# Minibinder design against an RHS repeat protein

The target was an RHS repeat protein from Leptolyngbya sp. SIO1E4.

Target sequence: MFTRTEYTRDGRIKARIDERGNPTEYRYDAVGHLTEMIYADDTPNNLSDKPRMTVTYDAAGRRMAETDALGYTTRYLYEELGRVTETHFL

Starting binder: MNEEKLKEIRKLLNVFRGILGDKFTEELYRELFLVLKFIAKNAPKYKKEKILKMQVTASIIVAFMQHGIEVNEELMDFIENFVDKAVKVIKQ

Here is the predicted structure of the unmutated complex.
Amino acid sequence: MFTRTEYTRDGRIKARIDERGNPTEYRYDAVGHLTEMIYADDTPNNLSDKPRMTVTYDAAGRRMAETDALGYTTRYLYEELGRVTETHFL
Amino acid sequence: MNEEKLKEIRKLLNVFRGILGDKFTEELYRELFLVLKFIAKNAPKYKKEKILKMQVTASIIVAFMQHGIEVNEELMDFIENFVDKAVKVIKQ
């Protein structure tokens, strides 16, 4: 459950804070596309980076790949009219 | 994922028709269903449910933004509630 929302200067959600004060962070590129979702880890002593999801975009601004916190990447394919036709896991 | 679970995911996605109205187009619905179906196919790789929830949440947010839908606090509440329910269906 989330109890507080923080915003970027241009009004996008920057963080969602849960009841324990743990943030989920959202980062964006210069044009406003979501590039990362970063979760506060409940296990602070493991020295690992916080779990994160990353997203990359093609030249048309459509999502091209999403990489999950385990490093698995989903690629998106688009038909001629720009609609999603299938996804691939690499 | 079996057809019963796919039916349940379709039902859960319809929650967004109420909050988004005409913005929840058939193209957006189809995209979300395809993405969730693919994530569900790979769900056994996610031992921590939290990681699966992150994947689903991020994928939905990106889909909404690419279809011109602003993800405000109210919509985010709906997304998070949907993700909790959808992940239960995927993992059962």

All structures and binding outcomes described here were computed, not measured.

## The binder's central loop and helices 3 and 4

In round 1, Y46->W + I51->K was predicted to weaken binding. In the binder's loop, Y46 had hydrogen-bonded to target D68, whereas tryptophan only grazed target Y72. On helix 3, K51 still lay against target A69 and L70. Either the lost bond or a charge beside those nonpolar residues could have been responsible.

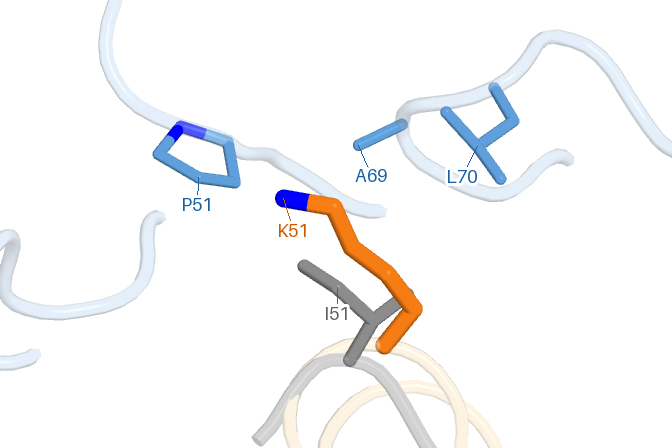
I51->K beside target P51, A69 and L70, with the old side chain gray, the new one orange and target residues blue. Dashes in these pictures mark polar contacts in a single prediction; a bond that most other predictions lack is treated as absent in the text.

Round 2 tried E73->Q on helix 4, and predicted binding stayed about the same. Glutamine kept the hydrogen bonds to target T5 and Y7 but lost the salt bridge to target R16, suggesting that this charge was dispensable. The starting design remained the current lead.

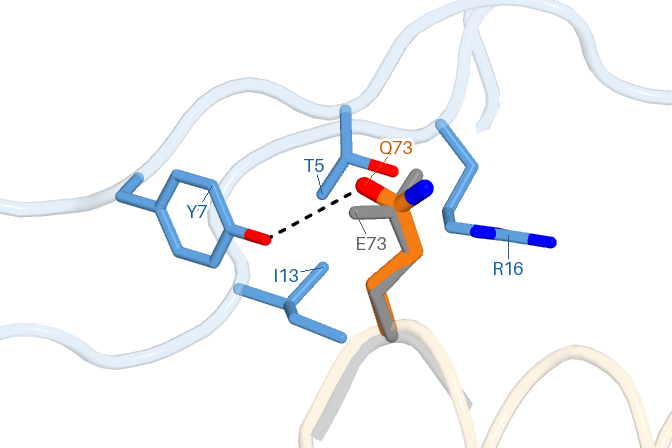
E73->Q with target T5, Y7, I13 and R16.

The round 3 design, I61->L + Q66->W + E80->Y, was predicted to bind worse. Leucine preserved the contacts with target Y26 and L34, but tryptophan gave up a hydrogen bond to the backbone of target G61. Y80 hydrogen-bonded to target Y26, while both binder positions 80 and 73 lost their salt bridges to target R16. These polar losses may have outweighed the new aromatic contacts.

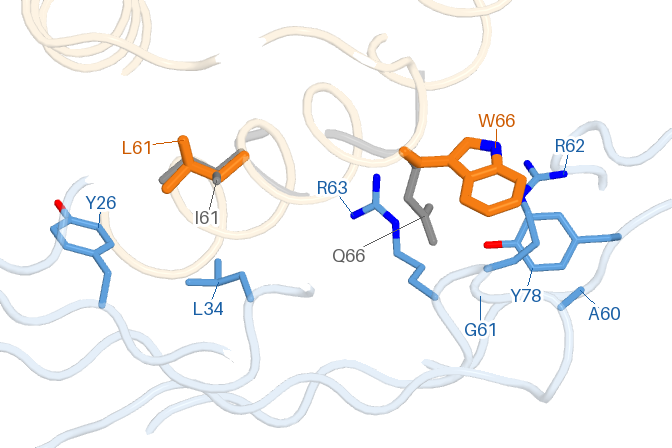
Q66->W and I61->L among target Y26, L34, G61, R62 and R63.

## Helices 2 and 3 across the target's strands

L34->Y, in round 4, made no appreciable difference to predicted binding. This helix 2 leucine had scarcely reached target V84, and tyrosine settled against both V84 and E86. More contact alone was evidently not enough.

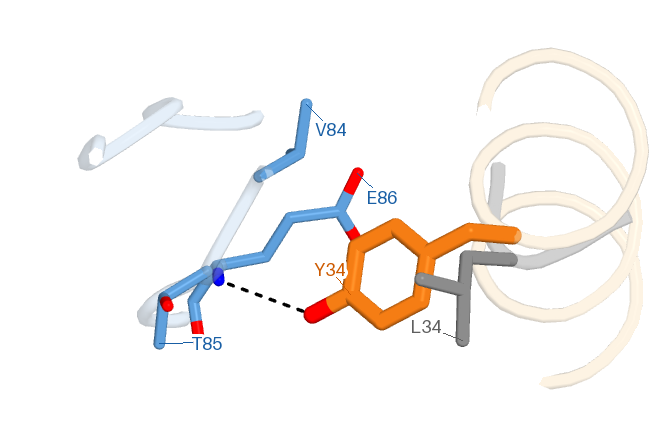
L34->Y beside target V84, T85 and E86.

Predicted binding also held steady with Q55->S in round 5. Serine on helix 3 still touched target M53 but lost glutamine's hydrogen bond to target E66, so that bond probably contributed little.

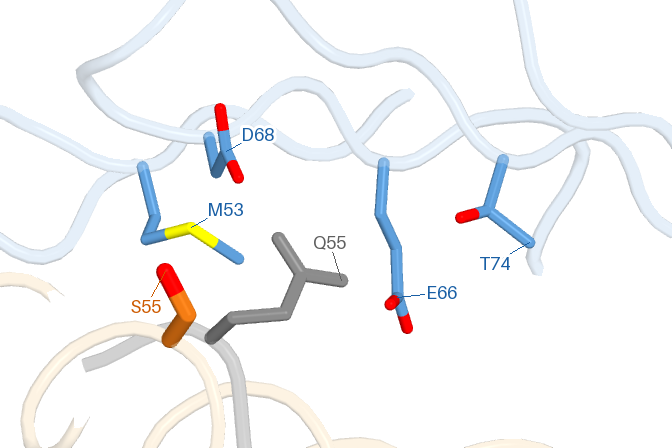
Q55->S with target M53, E66, D68 and T74.

Round 6 introduced V62->E, which was predicted to weaken binding. Valine had nestled against target L34, V55 and R63. Glutamate left the first two for target Y57 and formed no salt bridge with R63, which also lost its pairing with binder E31. Binder Y46 let go of target D68 too. An acid seemed poorly suited to this partly nonpolar site near target E66.

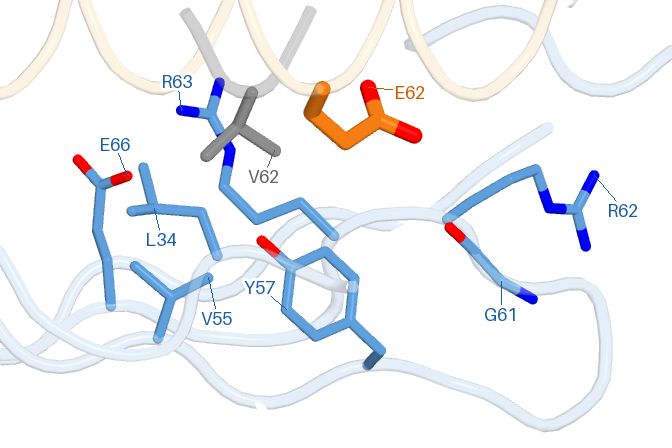
V62->E among target L34, V55, Y57, R63 and E66.

With N42->H in round 7, the design was predicted to bind better, and it became the current lead. Both side chains on helix 2 rested against target F89. Histidine's ring may suit that aromatic neighbor, although the unchanged contacts did not explain the gain.

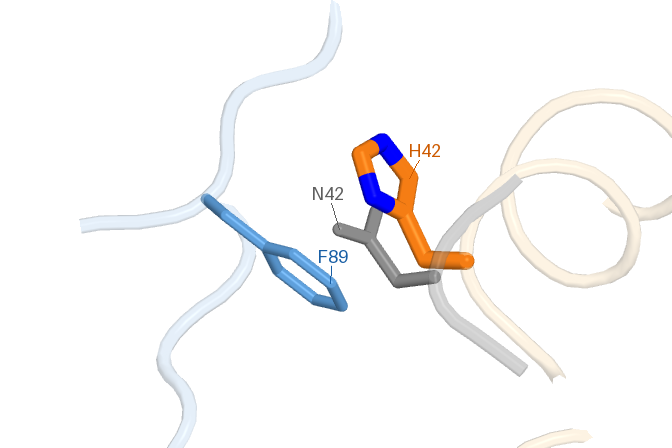
N42->H next to target F89.

Round 8 combined I51->W + M76->F, and binding was predicted to weaken. Tryptophan added target P51 to its neighbors, and phenylalanine on helix 4 kept methionine's contacts with target I13, R16 and Y26. However, binder M54 lost touch with target P51, and binder I61 with target Y26. The larger rings may have displaced neighboring side chains.

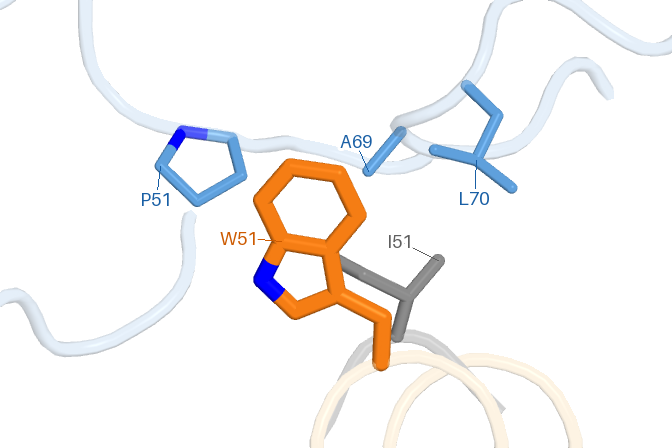
I51->W against target P51, A69 and L70.

In round 9, F38->L + V62->T + M65->Q was predicted to strengthen binding, giving a new current lead. Leucine lost target T74 but retained T87, H88 and F89. Threonine, shaped much like valine, stayed against target L34 and V55 while adding hydrogen bonds to target R63 and E66. Q65 exchanged methionine's contact with target Y28 for hydrogen bonds to the backbone of target G32 and L34. The new bonds plausibly helped, but no mutation was tested separately.

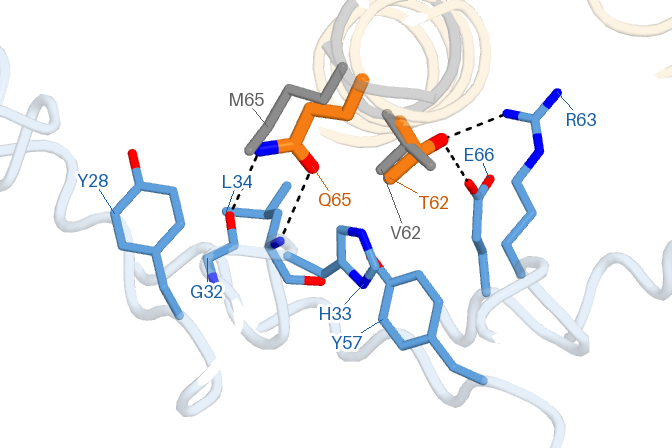
V62->T and M65->Q with target Y28, G32, L34, R63 and E66.

## The polar contacts of the loop and helices

Weaker binding was predicted for Y46->F + I61->Y + Q66->G in round 10. Lacking a hydroxyl, F46 touched target D68 without hydrogen-bonding to it. Y61 traded contact with target Y26 for a hydrogen bond to target Y28. Glycine, which also tends to destabilize helices, lost Q66's hold on target R62, Y78 and the R63 backbone. Any of these changes could have contributed.

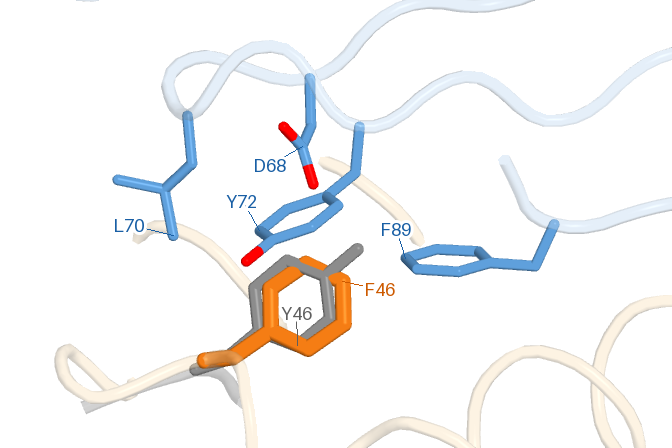
Y46->F near target D68, L70, Y72 and F89.

Round 11 tested S59->G + Q65->D + Q66->E, and the design was predicted to bind far worse. G59 kept a backbone hydrogen bond to target R63 but lost serine's bond to target E66. D65 no longer bonded to the target backbone, and E66 on the binder kept its bond to the target R63 backbone but lost target R62 and Y78. Unlike glutamine, these acids normally cannot donate side-chain hydrogen bonds, which may explain part of the drop.

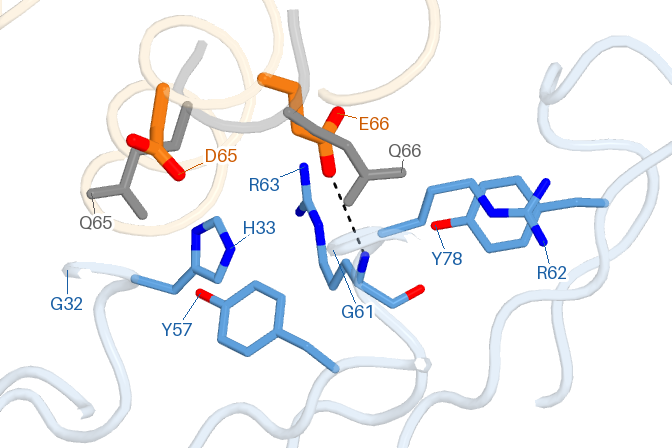
Q66->E and Q65->D near target G32, H33, R62, R63 and Y78.

Y46->Q + A63->Y followed in round 12 and was predicted to weaken binding. Glutamine found no lasting partner where tyrosine had engaged target D68 and L70. Binder Y63, like the alanine before it, only brushed the target, and binder E31 lost its salt bridge to target R63. Every replacement for Y46 had lost the D68 bond, though always alongside other mutations.

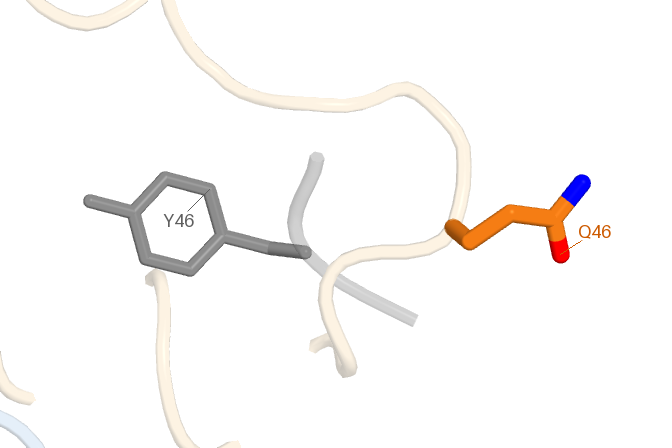
Y46->Q, with the old binder laid onto the new pose and no target residue near enough to draw.

For V71->R + E80->R in round 13, the prediction was much weaker binding. Binder position 71, in a loop, made only glancing contact with either side chain. E80 had formed a salt bridge with target R16, whereas R80 had no stable partner. Replacing attraction with likely repulsion offered the simplest explanation, although R71 may have shared the blame.

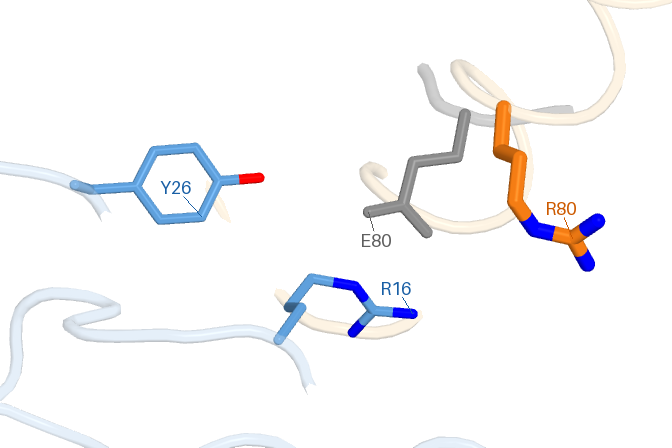
E80->R near target R16 and Y26.

Round 14 brought S59->W + I61->F + T62->D, which was predicted to bind worse, and the binder shifted on the target. W59 lost the backbone bond to target R63, while F61 kept isoleucine's partners. D62 gained a salt bridge to target R63, but left target L34 and V55 and sat near the like charge of target E66. As in round 6, an acid here appeared unfavorable.

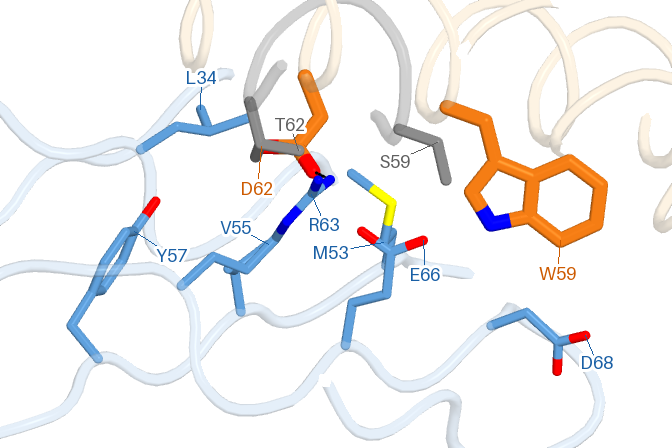
T62->D and S59->W among target L34, M53, V55, R63, E66 and D68.

## Helices 2 and 3 near target D68 and T87

In round 15, L34->M + Q55->K was predicted to strengthen binding and was carried forward as the current lead. Methionine extended leucine's contact with target T87 to T85 and E86. Lysine stayed against target M53 and added a salt bridge to target D68 and a hydrogen bond to target T74. Since added contact at position 34 had not helped in round 4, the charge pair was an appealing but unproven explanation.

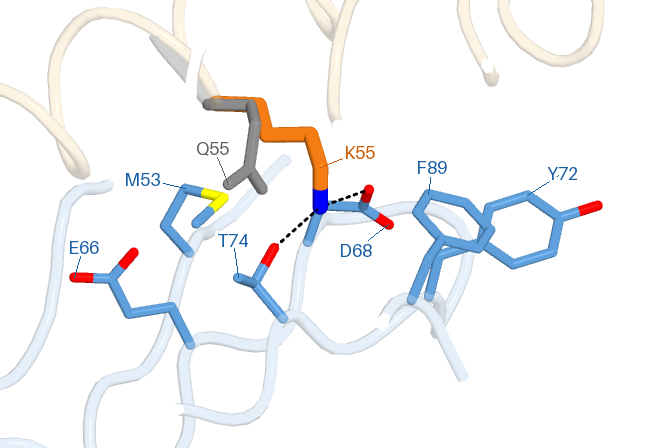
Q55->K with target M53, E66, D68, Y72, T74 and F89.

The round 16 design, K23->E + L38->A + I51->L, was predicted to bind worse. Binder position 23, in a loop, had no persistent target contact with either charge. L51 swapped target A69 for P51 while keeping L70. Alanine only skimmed target T87, where leucine had covered T87, H88 and F89, making that lost surface the likeliest cause.

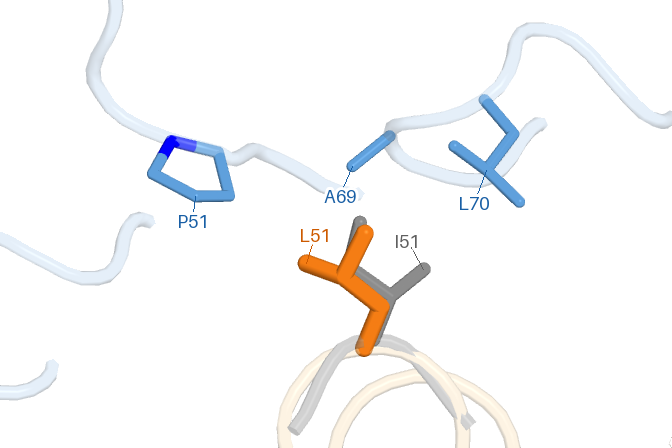
I51->L beside target P51, A69 and L70.

## The whole interface

The best design came from round 15 and carried L34->M + F38->L + N42->H + Q55->K + V62->T + M65->Q. It was predicted to bind far better than the start, and its interface was modelled with confidence.

Final binder: MNEEKLKEIRKLLNVFRGILGDKFTEELYRELFMVLKLIAKHAPKYKKEKILKMKVTASIITAFQQHGIEVNEELMDFIENFVDKAVKVIKQ

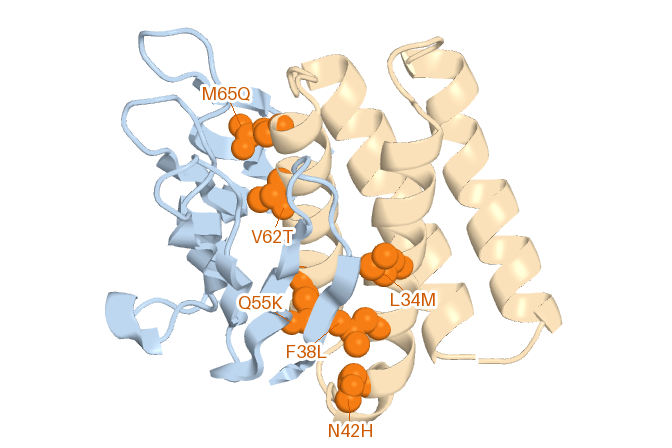
The final complex, with the target pale blue, the binder pale orange and the mutated side chains as orange spheres.

On binder helix 2, the predictions favored a substantial nonpolar side chain at 38 and histidine at 42, covering target T87 to F89. In the loop they favored Y46, whose hydroxyl reached target D68.

On helix 3, they favored I51 against target A69 and L70, K55 paired with target D68, and the small polar S59 and T62 by target R63 and E66. Glutamines at 65 and 66 bonded to the target's loop backbones, while I61 and helix 4's M76 supplied nonpolar contact around target Y26. Helix 4 met target R16 with acids, of which E80 seemed more important than E73.

The predictions disfavored acids at binder position 62. More tentatively, because these mutations came in groups, they disfavored acids at 65 and 66, arginine at 80, alanine at 38, glycine at 59 or 66, and larger aromatic rings along helix 3.